Interviewer: The target is a bacterial Nudix hydrolase domain-containing protein.

Its sequence is: MSDKERFKPYAATYLIMEKDGQVLLLRRFNTGYQDGNYSLVAGHLDGGETAKQCIVREAMEEAGIAISLADLAVVHVMHRLSPAREYFDIYLRTEKWNGDIINREPHKCDELKWCRLDSLPDNMLPEVRFALEKVCRNVPYGEFGWPD

The starting binder is: GMTPNEKLLARLRKTKRALADLLVAVFLFIADAGDDSGEAKQIKQDLFKAYDALKAVIYIVEDMVEEERRQ

The two are predicted to dock like this:
Amino acid sequence: MSDKERFKPYAATYLIMEKDGQVLLLRRFNTGYQDGNYSLVAGHLDGGETAKQCIVREAMEEAGIAISLADLAVVHVMHRLSPAREYFDIYLRTEKWNGDIINREPHKCDELKWCRLDSLPDNMLPEVRFALEKVCRNVPYGEFGWPD
Amino acid sequence: GMTPNEKLLARLRKTKRALADLLVAVFLFIADAGDDSGEAKQIKQDLFKAYDALKAVIYIVEDMVEEERRQ
């Protein structure tokens, strides 16, 4: 097989904003996917950007905050299989940002909420819950959605 | 090759990434200076408006490219 025919998974970034044992969650609304369930600030890599640049862009777009690249650390990588796509999800953590958190995308998110890491809501995206539980145990890699 | 609309879309997306970088840099600069003035707030608001306007233009051009592909 030529190199041009190699499989190319999708890549997405997820933001763990942590404050006083809490993480910022967003509730999906009117998207057609997992609506009513909590997730994180997140988005696909658009090409021509690093994972840190991607999540800095997504944080500005979704929550109106600025994060310095130096204040981000990769804390978990998930190899995820969904019915439609195969992903590498990169989870980046920060305790420092500038600006007031606001919901900039109210047409697809109806709530931004601080939740304790030791008491996450039951209505979360299962892959995000899985990743957060791994992060709390300092596990740097996980696989989700693969058949046993 | 790329069509003229595909070339336009690529340029718009590159500009959007640059404007996002500028937004972040301006927010961090204002925060580092400790500037809580009305002017600083207005600068941030106007840059957000510019970014949102660029996103809207990109959506239009994406639709144009999709229509070309269906023909």
């Amino acid at each position: 097989m030529s190199d041009k025919e190699r499989f190319k998974p999708y890549a997405a970034t997820y933001l763990i904003m942590e404050k006083d044992g809490q993480v910022l969650l967003l509730r999906r609304f009117n998207t057609g996917y997992q609506d009513g369930n909590y997730s994180l600030v997140a988005g696909h890599l658009d090409g021509g950007e690093t994972a840190k640049q991607c999540i800095v862009r997504e944080a500005m777009e979704e929550a109106g905050i600025a994060i310095s690249l130096a204040d981000l650390a990769v804390v978990h990588v998930m190899h995820r299989l969904s019915p439609a796509r195969e992903y590498f999800d990169i989870y980046l953590r920060t305790e420092k940002w500038n600006g007031d958190i606001i919901n900039r995308e109210p047409h697809k998110c109806d709530e931004l909420k601080w939740c304790r890491l030791d008491s996450l809501p039951d209505n979360m995206l299962p892959e995000v819950r899985f990743a957060l539980e791994k992060v709390c145990r300092n596990v740097p890699y996980g696989e989700f959605g693969w058949p046993d | 090759g790329m069509t003229p609309n595909e070339k336009l879309l690529a340029r718009l997306r590159k500009t959007k990434r640059a404007l996002a970088d500028l937004l972040v840099a301006v927010f961090l600069f204002i925060a580092d200076a400790g500037d809580d003035s009305g002017e600083a707030k207005q600068i941030k608001q106007d840059l957000f408006k510019a970014y949102d306007a660029l996103k809207a233009v990109i959506y239009i051009v994406e639709d144009m490219v999709e229509e070309e592909r269906r023909q």

Designer: Every structure and every effect on binding here is a computer prediction, not a measurement.

Interviewer: What happens with Phe27Asn and Asp52Tyr in the binder?

Designer: Predicted binding is weaker, so the starting design remains the parent. There, Phe27 on helix 1 rests against the target's Met60 and Ala66, and Asp52 on helix 2 forms a salt bridge with target Arg104. The mutant has no reliable bound structure, but losing either the hydrophobic ring or the charge could account for the drop.

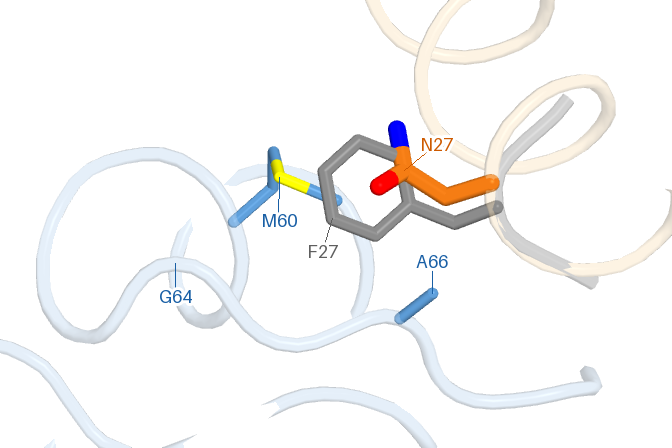
Phe27Asn, with the old side chain in gray, the new one in orange, and target Met60, Gly64 and Ala66 in blue. Each close-up shows one of several predicted models, with close polar atoms joined by dashes; some don't hold up in repeat predictions, and the text doesn't count them.

Interviewer: How about Val24Ala with Phe27Tyr?

Designer: This mutant is predicted to bind much more weakly. The parent's Val24 sits against target Val56, Met60 and Ala66, sharing that nonpolar patch with Phe27. Alanine would cover less of it, and tyrosine brings a polar hydroxyl. Either may hurt, though the mutant cannot be placed well enough to tell.

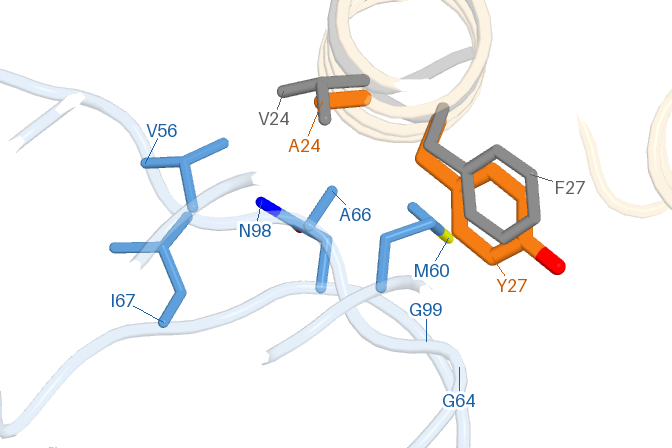
Val24Ala and Phe27Tyr, with target Val56, Met60 and Ala66.

Interviewer: And Ala20Arg together with Leu28Met?

Designer: Predicted binding weakens. Ala20 lies against target Arg57, so arginine there brings two positive charges together, despite gaining a hydrogen bond to the backbone of target Gln53. Binder Val24 also loses touch with target Met60. Met28 keeps leucine's contacts and adds target Ile67, which makes Arg20 the likelier cause.

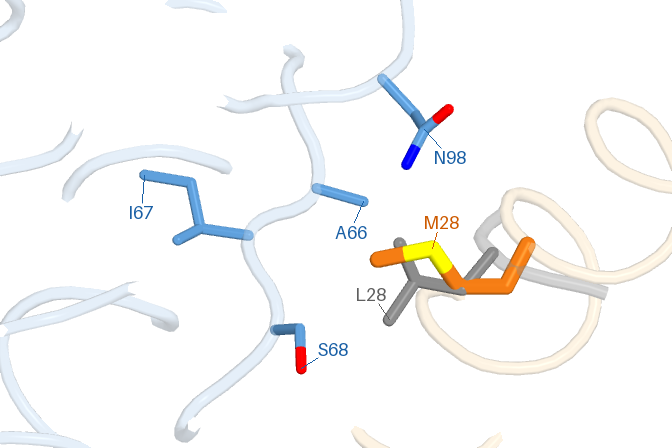
Leu28Met beside target Ala66, Ile67, Ser68 and Asn98.

Interviewer: What do Asp21Arg and Ala50Leu do?

Designer: They strengthen predicted binding, and this mutant becomes the parent. Asp21 has no lasting contact, whereas Arg21 forms a salt bridge with target Glu49, although it also nears the target's positive Arg57. Binder Arg17 gains contact with target Asp46. Neither alanine nor leucine at position 50 steadily touches the target, so the charge reversal is the more plausible explanation, but the swaps are not tested separately.

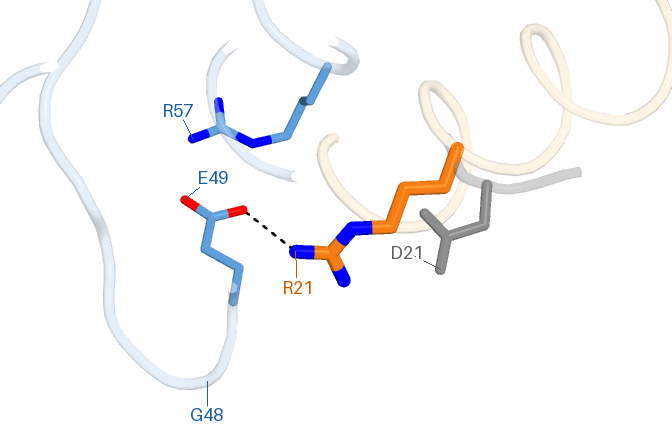
Asp21Arg, with target Gly48, Glu49 and Arg57.

Interviewer: What about Leu28Gln alone?

Designer: Predicted binding is about the same, and the parent stays. Leu28 leans on the target loop at Ala66, Ile67 and Ser68, which glutamine only brushes. Binder Arg21 loses its salt bridge while Arg17 and Lys55 find new contacts. Close hydrophobic packing at position 28 seems dispensable.

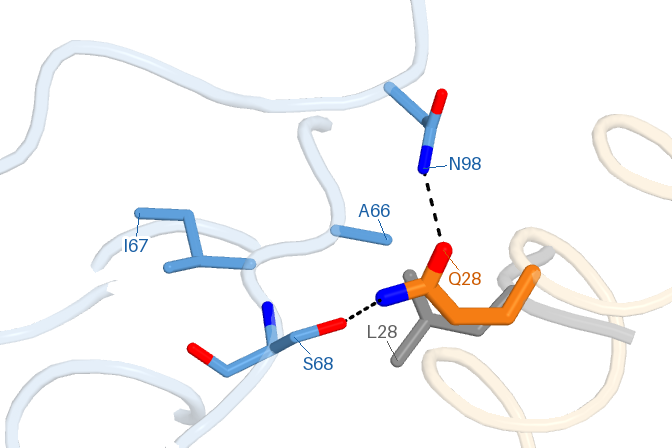
Leu28Gln beside target Ala66, Ile67, Ser68 and Asn98.

Interviewer: How does Phe48Val with Tyr51Phe fare?

Designer: It leaves predicted binding essentially unchanged, so neither swap is kept. Phe48 on helix 2 touches target Met60, Gly64 and Arg104, while the smaller valine just grazes Arg104. Phe51 lies against target Glu61 as tyrosine does. Binder Tyr59 gains contact with target His107, which may offset the lost packing.

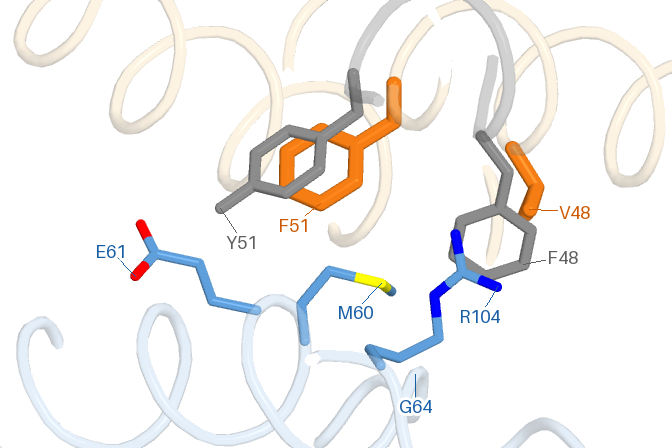
Phe48Val and Tyr51Phe, with target Met60, Glu61, Gly64 and Arg104.

Interviewer: And the single swap Asp52Arg?

Designer: Predicted binding is much weaker. The salt bridge to target Arg104 disappears, and Arg52 finds no steady partner. Contacts shift on helix 1 as well, where Arg21 lets go of target Glu49. Since this swap stands alone, the loss traces to position 52, probably because an attraction to Arg104 gives way to a like charge.

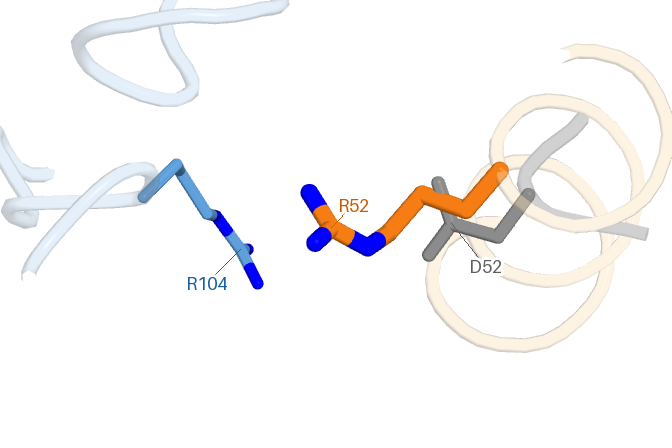
Asp52Arg and target Arg104, with the parent overlaid on the mutant's pose.

Interviewer: What comes of Arg21Lys with Asp52Thr?

Designer: Again, binding is predicted to be much weaker. Neutral Thr52 makes no lasting contact in place of the bridge to target Arg104. Lys21 keeps its positive charge but settles against target Gln53 instead of pairing with Glu49. The result fits a need for an acid at position 52, though lysine may share the blame.

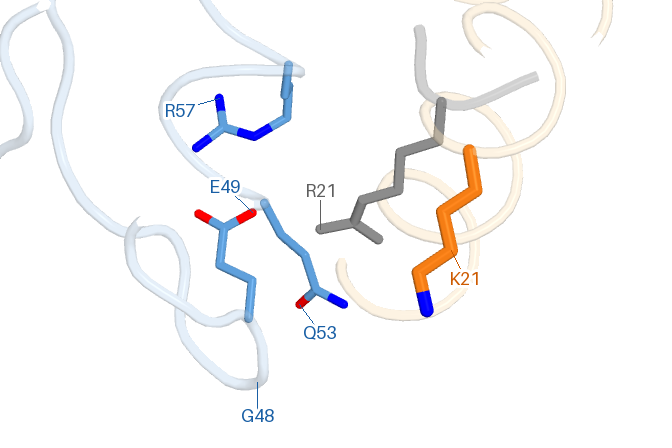
Arg21Lys, with target Glu49, Gln53 and Arg57.

Interviewer: How about Leu23Gln and Phe48Leu?

Designer: The pair weakens predicted binding. Gln23 still touches target Met60, but sets a polar amide where leucine offers hydrocarbon. Leu48 gives up target Met60 and Gly64, staying against Arg104 and hydrogen bonding to it through the backbone. Binder Arg21 also loses its bridge. Because an earlier mutant tolerates valine at 48, I suspect Gln23 more.

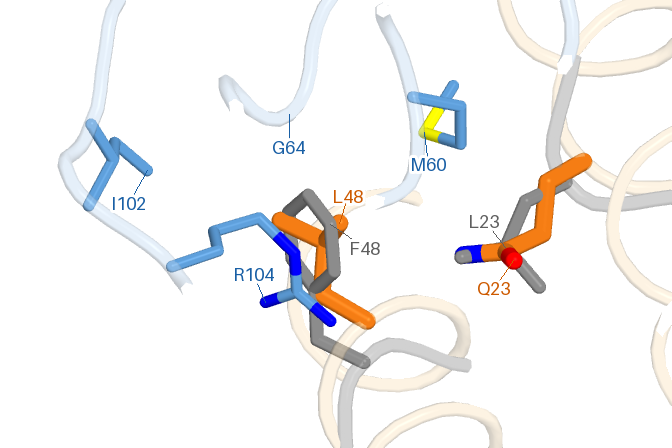
Leu23Gln and Phe48Leu, with target Met60, Gly64, Ile102 and Arg104.

Interviewer: What happens with Val24Asn and Tyr51Asp?

Designer: Predicted binding holds roughly level, and the parent is retained. Asn24 keeps valine's contacts with target Val56 and Ala66, loses Met60, and hydrogen bonds to the backbone of Ile67. Asp51 trades tyrosine's contact with target Glu61 for a salt bridge to Arg104. Both swaps could be neutral, or a gain at one could hide a loss at the other.

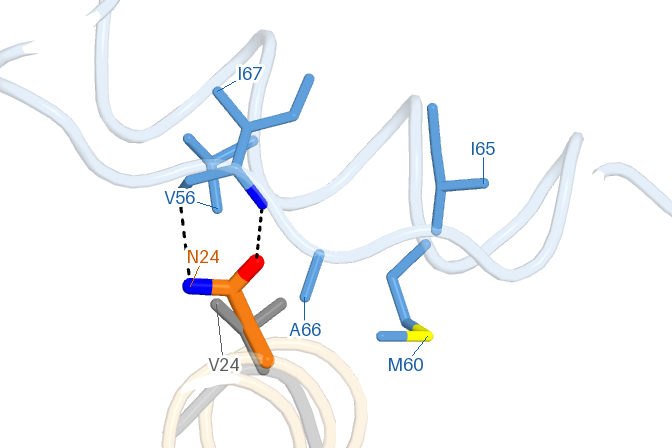
Val24Asn, with target Val56, Met60, Ala66 and Ile67.

Interviewer: And Arg17Thr with Leu23Lys?

Designer: Predicted binding becomes far weaker. In the parent, Arg17 pairs with target Asp46 and lies along Arg57, while Leu23 touches target Met60. Threonine cannot form that salt bridge, and lysine would put a charge against a nonpolar side chain. These are inferences from the parent, as the mutant yields no trustworthy complex.

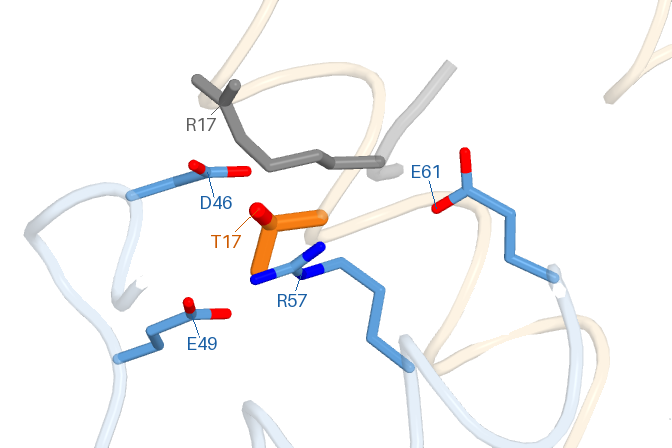
Arg17Thr, with target Asp46, Glu49, Arg57 and Glu61.

Interviewer: What if Arg21Lys is paired with Phe27Tyr?

Designer: That mutant is expected to bind more weakly. Lys21 loses the bridge to target Glu49 and only skims Gln53, and binder Arg17 moves off target Asp46 and Arg57. Tyr27 keeps the ring's contact with target Met60 and adds Ala66. The visible losses point toward lysine, but a cost from the hydroxyl cannot be excluded.

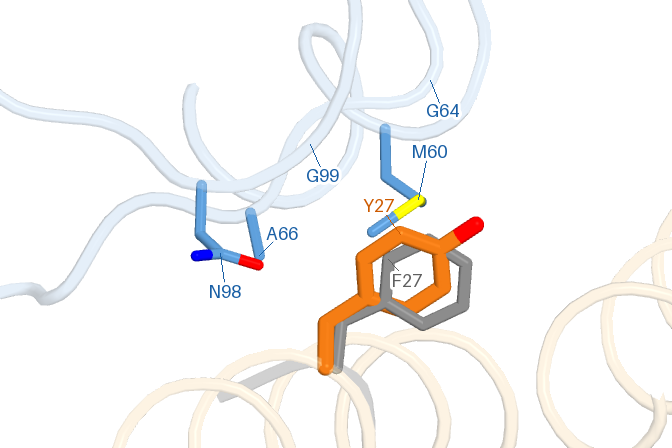
Phe27Tyr, with target Met60, Gly64, Ala66 and Asn98.

Interviewer: How do Ala20Trp and Arg21Glu turn out?

Designer: Predicted binding is much weaker, with no dependable placement on the target. Ala20 sits just within reach of target Arg57, Met60 and Glu61, where tryptophan may be too bulky. Glu21 would face target Glu49 with a like charge in place of a salt bridge. Either could disrupt helix 1's fit.

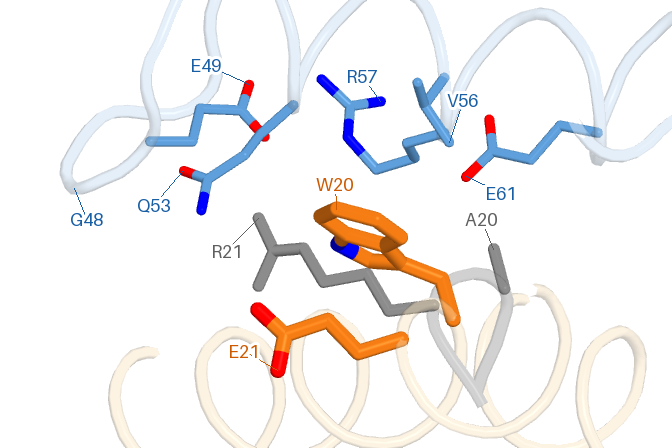
Ala20Trp and Arg21Glu, with target Glu49, Gln53, Arg57 and Glu61.

Interviewer: What does Leu23Ile do by itself?

Designer: Predicted binding is stronger, and Ile23 joins Arg21 and Leu50 in the new parent. Both side chains touch target Met60, but isoleucine branches closer to the backbone and may fit differently. Binder Tyr51 now reaches Met60 too, and Arg17 leaves target Asp46 and Arg57 to hydrogen bond with the backbone of Gly47. Binder Arg21 loses its salt bridge, so the contacts do not fully explain the gain.

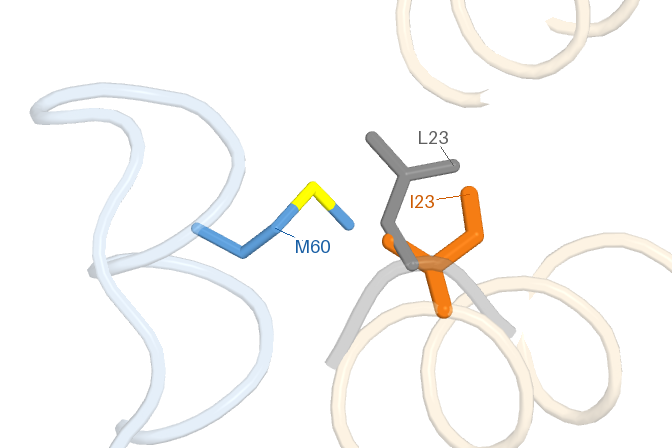
Leu23Ile beside target Met60.

Interviewer: And Arg17Lys with Tyr51Asp?

Designer: Together they make predicted binding stronger, and both carry forward into the parent. Lys17 exchanges arginine's hydrogen bond to target Gly47 for a salt bridge with Asp46, despite lying near Arg57. Asp51 gives up tyrosine's contacts with target Met60 and Glu61 and joins binder Asp52 in pairing with target Arg104. Binder Arg21 regains target Glu49, while binder Lys16 loses its bridge to target Glu61. Better charge pairing is a plausible reason, but neither swap can take the credit alone.

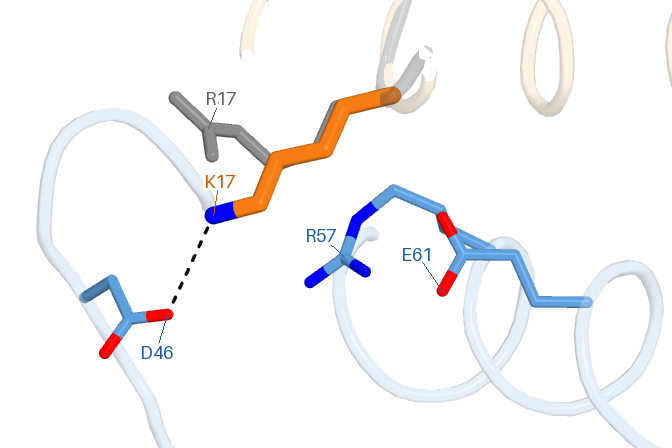
Arg17Lys and target Asp46, Arg57 and Glu61, with the previous parent overlaid on the mutant's pose.

Interviewer: What about Phe27Arg and Lys55Asn?

Designer: They leave predicted binding far weaker, and the bound arrangement is uncertain. Arginine would bring a charge to target Met60 and Ala66, where the parent has its phenyl ring. Asn55 might forfeit lysine's hydrogen bond to the backbone of target Arg104. Every mutant that replaces Phe27 does worse, although each also carries another swap.

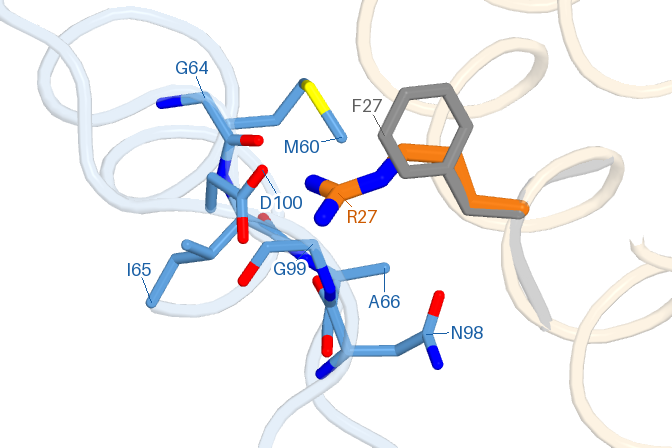
Phe27Arg overlaid on the parent's pose, with target Met60, Gly64, Ala66 and Asn98.

Interviewer: How does Ile30Leu with Tyr59Arg compare?

Designer: Predicted binding hardly changes, so the parent stands. Neither side chain at position 30 on helix 1 steadily touches the target. Tyr59 on helix 2 rests against target His107 and hydrogen bonds to it, whereas arginine makes only glancing contact. That interaction appears to contribute little.

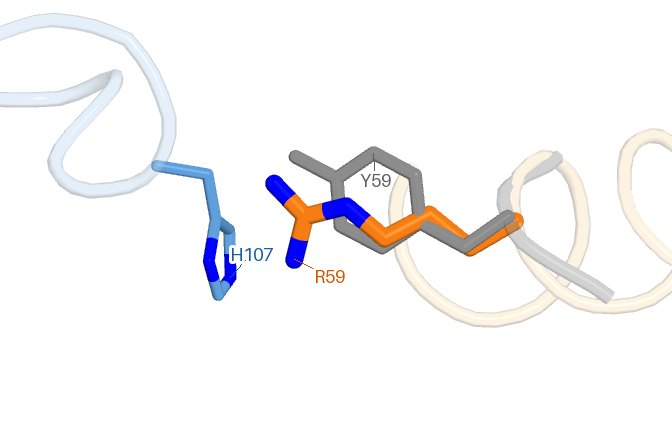
Tyr59Arg beside target His107.

Interviewer: Which design comes out best overall?

Designer: The one carrying Arg17Lys, Asp21Arg, Leu23Ile, Ala50Leu and Tyr51Asp, whose predicted binding is much stronger than the starting binder's and whose interface is modelled with confidence.

Its sequence is: GMTPNEKLLARLRKTKKALARLIVAVFLFIADAGDDSGEAKQIKQDLFKLDDALKAVIYIVEDMVEEERRQ

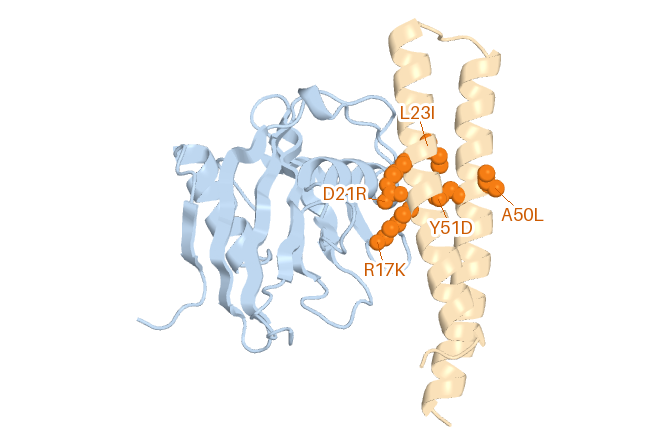
The final complex, with the target in pale blue, the binder in pale orange, and side chains that differ from the start as orange spheres.

Interviewer: So what does this target want from a binder?

Designer: The predictions favor a hydrophobic center with matched charges on either side. On binder helix 1, Ile23, Val24 and Phe27 cover the target's patch of Val56, Met60 and Ala66, with isoleucine preferred over leucine at 23. On one side, positive Lys17 and Arg21 meet target Asp46 and Glu49, though those bridges come and go among mutants. On the other, Asp51 and Asp52 on helix 2 meet target Arg104, and the evidence for an acid is clearest at 52.

They also favor keeping binder position 20 small and avoiding polar or charged side chains at 23 and 27, an acid at 21, or loss of the acid at 52, although much of this rests on paired swaps. Positions 28, 30, 48 and 59 look more forgiving.